# Reshaping a minibinder against a Frankiaceae helicase

A leucine projects from a helix crowded with charged side chains, with arginines just before it and a valine and another leucine on the turns that follow. This helix and a more distant loop form the site on the target, a helicase from Frankiaceae, whose sequence here may cover just one domain.

The target sequence is: MNNEPQIAAADRARRRERLEHSVQQLSDAQVQADEDEFRLGLAALREFSHNHGHTRVPDGQLDPSGFPLATWVAGQRVAHLEDRLPPARRSALERIPGWQWEPATQR

The starting design, an 83-residue minibinder with two helices, is: SEREADDRLERAIREQYAFYVESAERAARILRAHREAVAASGGGGIDPDVLRRMERQLRARLESKQRAIAELEQDMREMRELP

Co-folded model of the target and the binder:
Amino acid sequence: MNNEPQIAAADRARRRERLEHSVQQLSDAQVQADEDEFRLGLAALREFSHNHGHTRVPDGQLDPSGFPLATWVAGQRVAHLEDRLPPARRSALERIPGWQWEPATQR
Amino acid sequence: SEREADDRLERAIREQYAFYVESAERAARILRAHREAVAASGGGGIDPDVLRRMERQLRARLESKQRAIAELEQDMREMRELP
């Protein structure tokens, strides 16, 4: 019995499986990076709220570690407005003292 | 079918490339915002070493993503050339 077609098919299937795994790993890394950024931003915002009594982060404001807090906060508000913010993230932000989805314009 | 599986892989690789482009654009916005904040601070700004570390980390992350995607693209080409 000639097994060459079966061996070639098995080899192709194994290569596809490895490629699928590699793509999944890259996708998982992206998800994890997004989750880590949210945790970092939330922690920075919580500290800002604690120190200032509000969450009206000035444009261009950085956390002392260099985290771009103002840009990050603006991104969360836009995501919410566009109905793209996961409910768990919405709830986490709403628990920050002084959080507002539509803050007054301020310098 | 094998064709459908290959099509799914090609779409997934294109999605990773789209994420890479978005990541590069976000990094550019972050660095611009950081430079503007430093310029506005009048000498009370952030440590220049923090900015350099942030730039290195962002660059390394983007380069790692680019290499990973290039490897996926090469592997996909090689798989399609199999009999």
């Amino acid at each position: 019995m000639n097994n060459e077609p079966q061996i070639a098919a098995a080899d192709r299937a194994r290569r596809r499986e490895r490629l699928e795994h590699s793509v999944q790993q890259l996708s998982d890394a992206q998800v994890q990076a997004d989750e880590d950024e949210f945790r970092l931003g939330l922690a920075a915002l919580r500290e800002f709220s604690h120190n200032h009594g509000h969450t009206r982060v000035p444009d261009g404001q950085l956390d002392p570690s260099g985290f771009p807090l103002a840009t990050w906060v603006a991104g969360q508000r836009v995501a919410h407005l566009e109905d793209r913010l996961p409910p768990a993230r919405r709830s986490a932000l709403e628990r920050i003292p002084g959080w507002q989805w539509e803050p007054a314009t301020q310098r | 079918s094998e064709r459908e599986a290959d099509d799914r892989l090609e779409r997934a690789i294109r999605e990773q490339y789209a994420f890479y482009v978005e990541s590069a654009e976000r990094a550019a916005r972050i660095l611009r915002a950081h430079r503007e904040a430093v310029a506005a601070s009048g000498g009370g700004g952030i440590d220049p070493d923090v900015l350099r570390r942030m730039e290195r980390q962002l660059r390394a992350r983007l380069e790692s993503k680019q290499r990973a995607i290039a490897e996926l693209e090469q592997d996909m080409r090689e798989m399609r050339e199999l009999p």

All structures and binding outcomes here are computed predictions, with no experiment behind them.

That leucine is the target's Leu19, which forms a nonpolar strip with Val23 and Leu26, beside Arg12 and Arg16. Both binder helices lie against this region, while the turn between them approaches the target loop around Leu62. Each mutant is made from, and compared with, the working design, meaning the best one so far.

## A5N

Binder Ala5, on the first helix, rests against target Arg16. With asparagine there, the mutant ranks about the same, so the edit is not kept. Asn5 touches the same arginine, and its amide appears to add nothing useful.

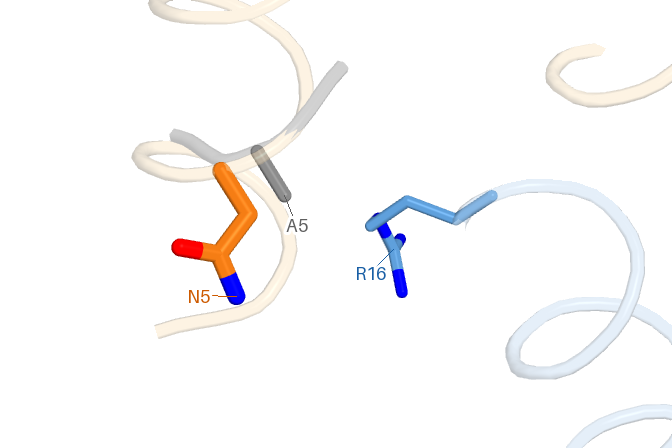
The A5N edit beside target Arg16, with the old side chain in gray, the new one in orange and the target in blue. The close-ups each come from a single predicted structure, whose polar contacts are dashed; a bond that most other predictions lack is treated as absent in the text.

## E71K and M79L

On the binder's second helix, Glu71 has no stable partner. Met79 lies against target Arg12, Arg15, Arg16 and Leu19, with a backbone hydrogen bond to Arg12. Predicted affinity increases, and both edits enter the working design.

Leu79 keeps the hydrogen bond and the packing against Arg12 and Arg16, while Lys71 still makes no lasting contact. Elsewhere, binder Ile13 meets target Val23, and binder Leu9 and Ala68 leave Arg16 and Leu26, respectively. Leucine may seat the helix better, or the charge reversal may suit the target's acidic residues, but the effects cannot be separated.

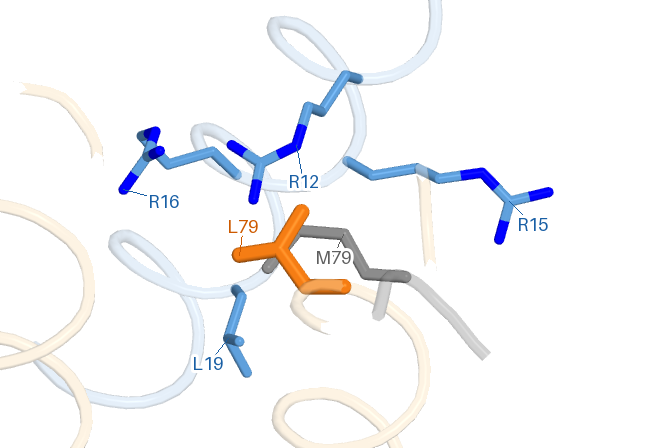
The M79L edit among target Arg12, Arg15, Arg16 and Leu19.

## E2D

Binder Glu2 forms a salt bridge with target Arg12. Shortening it to aspartate leaves predicted affinity essentially unchanged, and Glu2 stays. Asp2 pairs with Arg16 instead, and binder Ile46 picks up target Leu62. Exchanging one arginine for its neighbour seems an even trade.

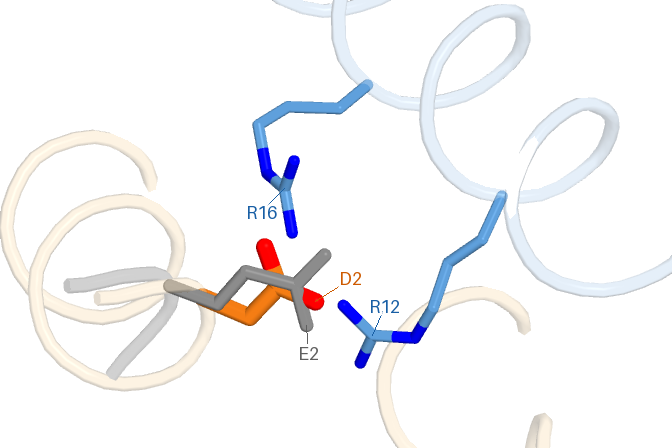
The E2D edit with target Arg12 and Arg16.

## L9F and K65R

Binder Leu9 sits against target Leu19 and Glu20, and binder Lys65 hydrogen-bonds to target Gln30. The mutant ranks far lower and is discarded. It cannot be placed reliably on the target, so there are no new contacts to read. A phenyl ring may be too bulky at position 9, though the arginine could also be responsible.

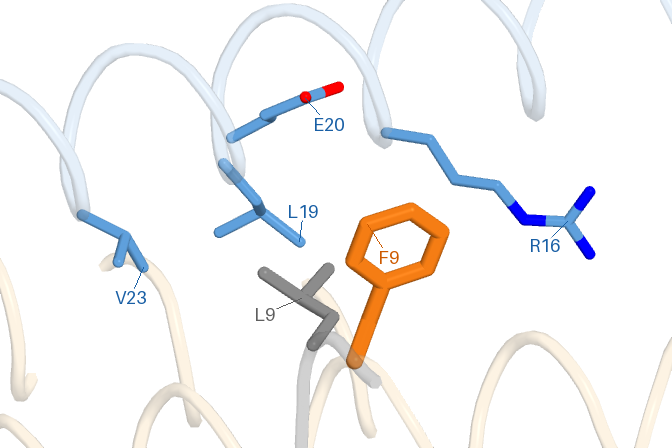
The L9F edit with target Arg16, Leu19, Glu20 and Val23.

## D6E and M76L

Binder Asp6 makes salt bridges to target Arg12 and Arg16, while binder Met76 touches Leu19. The ranking hardly moves, and neither edit is retained. Glu6 only grazes Arg12, Leu76 still reaches Leu19, binder Ala68 regains Leu26, and binder Leu82 adds a backbone hydrogen bond to Arg12. Either the salt bridges are worth little or the gains offset their loss.

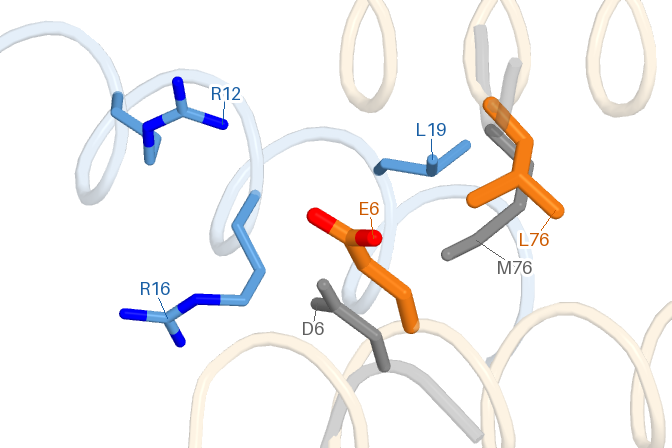
The D6E and M76L edits near target Arg12, Arg16 and Leu19.

## D6N and F19R

This mutant neutralizes the binder's arginine-paired Asp6 and replaces its Phe19, which just brushes target Gln30. It ranks higher and becomes the working design.

Asn6 hydrogen-bonds to target Arg16, while binder Arg19 remains at the fringe of Gln30. Binder Leu9, Ile46 and Leu82 gain packing against Arg16, Leu62 and Arg15, respectively, and Leu79 loses its backbone hydrogen bond. A neutral amide may let the arginines settle against nonpolar neighbours, although this pair alone cannot assign the credit.

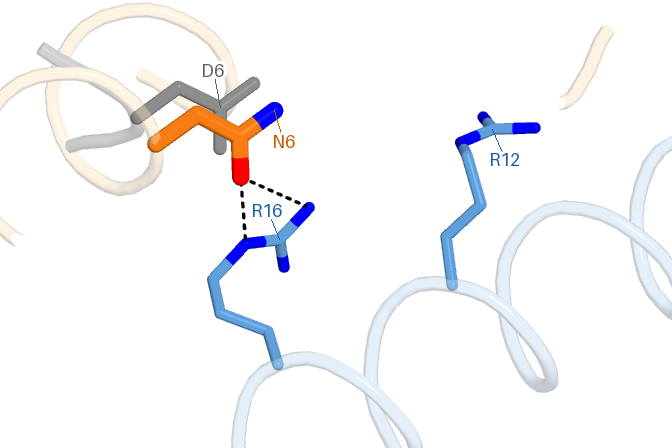
The D6N edit facing target Arg12 and Arg16.

## I46A

Ile46, in the binder's connecting loop, leans on target Leu62. Cutting it back to alanine decreases predicted affinity sharply, so isoleucine stays. Ala46 holds no lasting contact and the binder shifts: its Ile30 leaves target Pro68, while its Gln16 and Ser23 find Ser27 and Gln30. The larger side chain probably anchors this end of the binder.

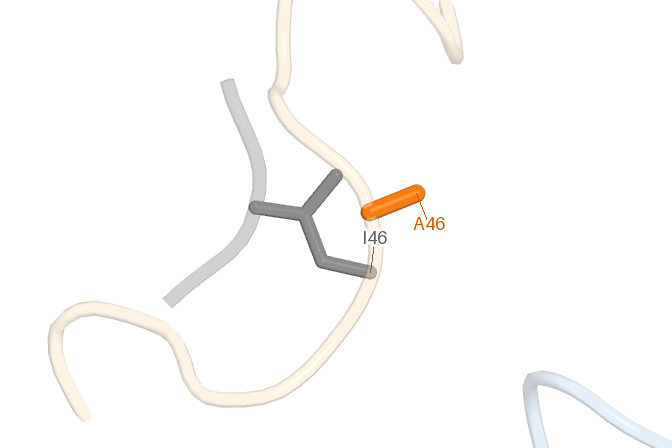
The I46A edit, with the old binder superimposed on the new pose and no target residue near enough to draw.

## N6D

Binder Asn6, hydrogen-bonded to target Arg16, reverts to aspartate while Arg19 remains in the binder. The mutant ranks lower, and Asn6 is retained.

Asp6 forms a salt bridge with Arg16 and the backbone bond from binder Leu79 returns, but binder Leu9 and Leu82 lose their packing against Arg16 and Arg15. This isolates position 6: in this background the amide is favored over the acid, perhaps because the surrounding packing is worth more than an exposed ion pair.

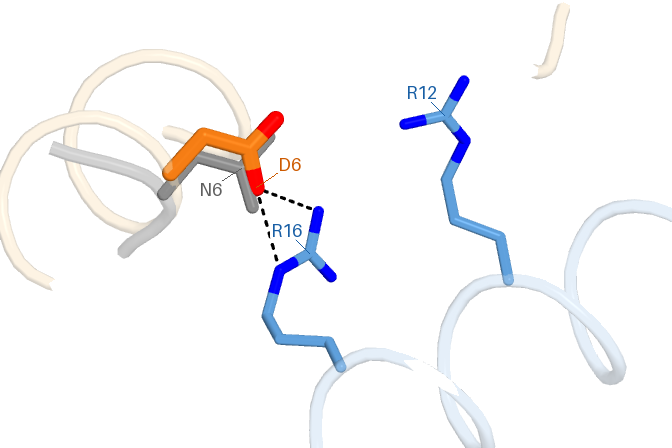
The N6D edit facing target Arg12 and Arg16.

## A12I and L51V

Binder Ala12 and Leu51 make only glancing contact with target Val23 and Leu62, respectively. Predicted affinity holds level, and the working design is unchanged. Ile12 now sits against Val23, while Val51 remains marginal. Binder Arg19, Ile30 and Met54 gain contacts, but binder Asp75 leaves Leu19. The contacts do not explain why the added packing brings no benefit.

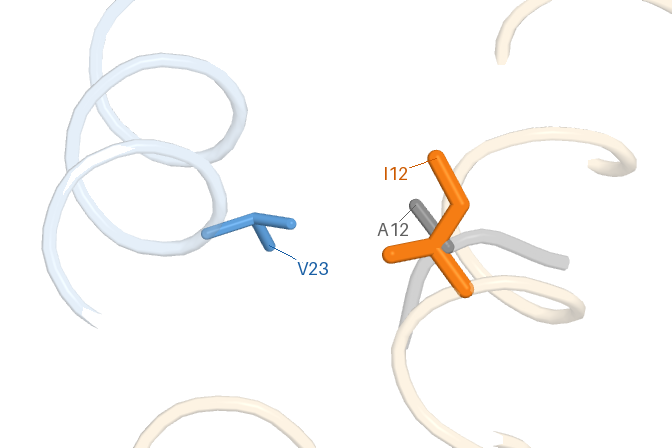
The A12I edit next to target Val23.

## E2Y

In the working design, binder Glu2 now lies along target Arg12 and Arg16 and pairs with their charges. Tyrosine here is expected to hurt binding and is not adopted. The ring merely skims target Ala9, Arg12 and Arg16. Since aspartate is tolerated in an earlier mutant, negative charge is probably what matters at this position.

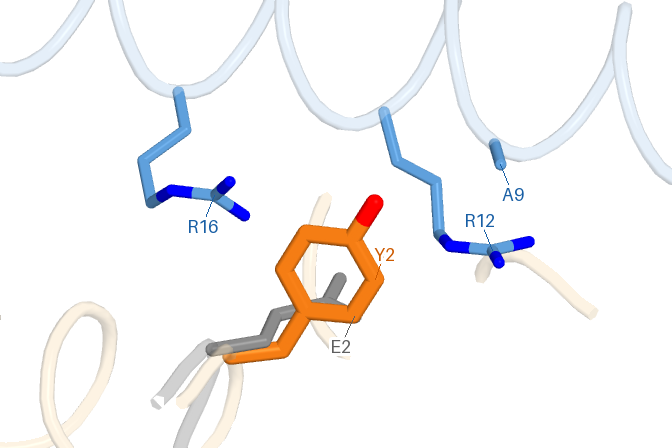
The E2Y edit with target Ala9, Arg12 and Arg16.

## L9I and L72N

Binder Leu9 contacts target Arg16, Leu19 and Glu20, and binder Leu72 covers Leu19, Ser22 and Val23. The mutant ranks alongside the working design, which keeps its leucines.

Ile9 preserves the same partners. Asn72 still touches Leu19 and Val23 and hydrogen-bonds to Ser22, while binder Gln16 gains hydrogen bonds to Ser27 and the Val23 backbone. These bonds may repay the cost of putting an amide on a nonpolar surface.

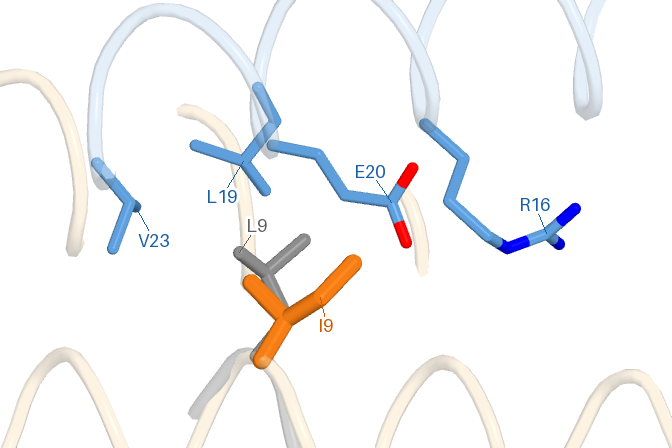
The L9I edit with target Arg16, Leu19, Glu20 and Val23.

## A12I and Q16A

Binder Ala12 sits at the edge of target Val23, and binder Gln16, a turn along, rests on Leu26. Predicted affinity decreases steeply, and both edits are dropped. No dependable arrangement of the complex emerges. Because A12I is tolerated alongside L51V, losing the glutamine is the likelier cause, though Q16A is not tested alone.

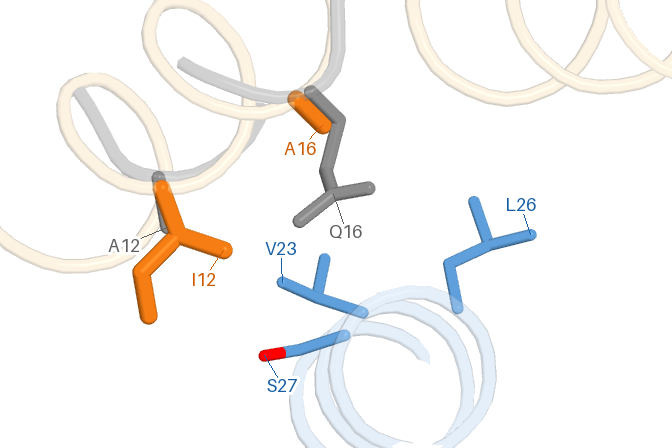
The Q16A and A12I edits, with the mutant superimposed on the earlier pose, beside target Val23, Leu26 and Ser27.

## L51I and I69F

On the binder's second helix, Leu51 scarcely reaches target Leu62, and Ile69 is similarly peripheral to Leu26. This mutant ranks lower and is set aside. Neither new side chain keeps a stable contact, and binder Leu72 loses Leu19, although Ala5, Gln16 and Ile30 on the first helix gain packing. The edits may disturb how the binder's helices fit together.

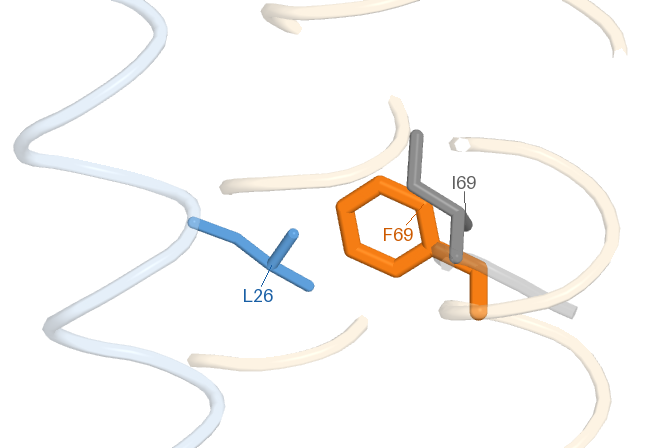
The I69F edit near target Leu26.

## I46L and L72M

Binder Ile46 meets target Leu62, while binder Leu72 spans Leu19, Ser22 and Val23. Together these edits are expected to hurt, and neither is carried forward. Leu46 contacts target Ala43 instead of Leu62, and Met72 trades Val23 for Leu26. Both remain hydrophobic, so shape probably matters, at one position or both.

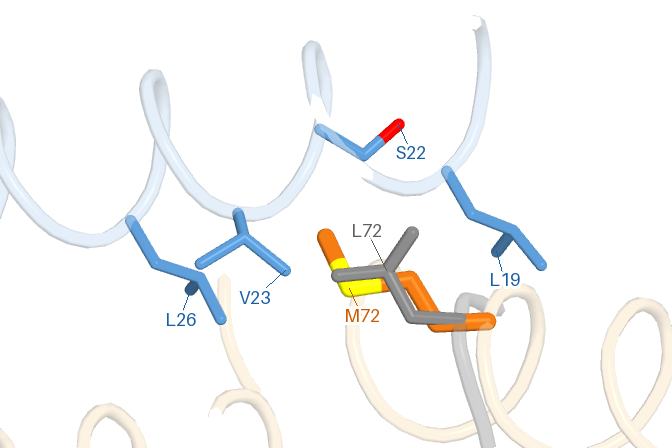
The L72M edit, with the old binder superimposed on the new pose, beside target Leu19, Ser22, Val23 and Leu26.

## D75L

Asp75, a charged residue on the binder's second helix, lies against target Leu19. With leucine in its place, predicted affinity increases greatly, and the mutant becomes the working design.

Leu75 spreads across Leu19, Ser22 and Val23. Binder Gln16 moves from Leu26 to a hydrogen bond with Ser27, and binder Ala5 takes over packing against Arg16 from Glu2 and Leu9. A carboxylate is costly to strip of water, so the likely gain comes from covering a nonpolar patch with a matching side chain.

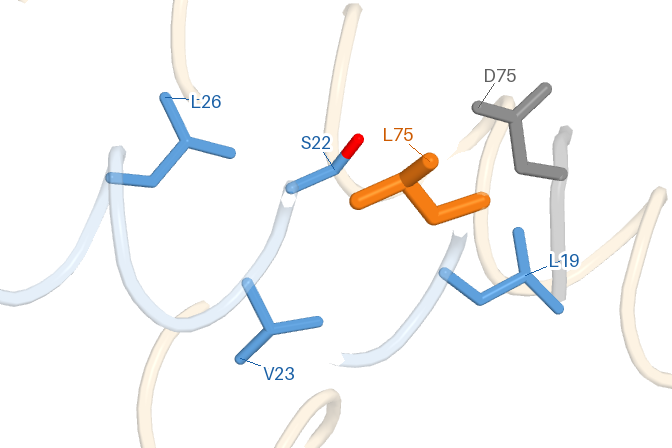
The D75L edit, with the old binder superimposed on the new pose, beside target Leu19, Ser22, Val23 and Leu26.

## E78Y and L82F

Near the binder's C terminus, Glu78 touches target Leu19 and Leu82 touches Arg15. The aromatic pair makes no appreciable difference to the ranking and is left out. Tyr78 reaches Arg15 and Leu19, Phe82 lies against Arg15, and Phe82 and Pro83 make backbone hydrogen bonds to that arginine. However, binder Leu75 loses Leu19 and Val23, and binder Pro83 leaves Arg12, which may cancel the gains.

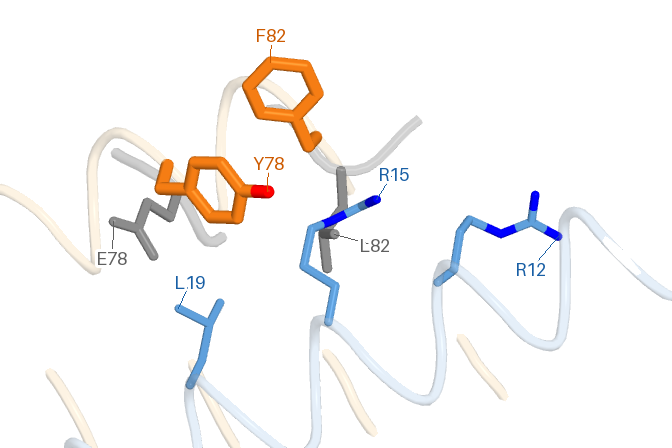
The E78Y and L82F edits with target Arg12, Arg15 and Leu19.

## The design with D6N, F19R, E71K, D75L and M79L

The best design overall is: SEREANDRLERAIREQYARYVESAERAARILRAHREAVAASGGGGIDPDVLRRMERQLRARLESKQRAIAKLEQLMRELRELP

It comes from the D75L mutant, ranks far higher than the starting design, and has a confidently predicted interface.

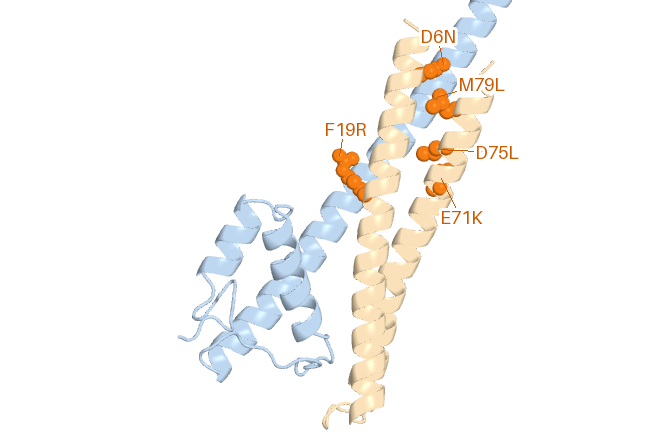
The whole final complex, with the target in pale blue, the binder in pale orange and the side chains that differ from the start as orange spheres.

## What this target wants from a binder

The predictions favor aliphatic cover over target Leu19, Val23 and Leu26. Leucine at binder position 75 is the clearest case, supported in the final model by Leu9, Ile13, Leu72 and Leu79. Isoleucine at 9 with asparagine at 72 is tolerated, whereas phenylalanine at 9 with arginine at 65 is strongly disfavored.

At target Arg12 and Arg16, the predicted preference depends on position: an acid at binder position 2, but neutral asparagine at 6. Further along, the models support keeping binder Gln16 opposite Ser27. Binder Tyr20 hydrogen-bonds to the target backbone, and binder Arg26 and Lys65 pair with Asp34 and Glu37, though no mutant isolates their contributions.

At the target loop, the predictions favor isoleucine at binder position 46 against Leu62, with binder Ile30, His34 and Met54 packing nearby. They argue against trimming that anchor or leaving an acid at position 75, and no mutant that introduces an aromatic ring ranks higher.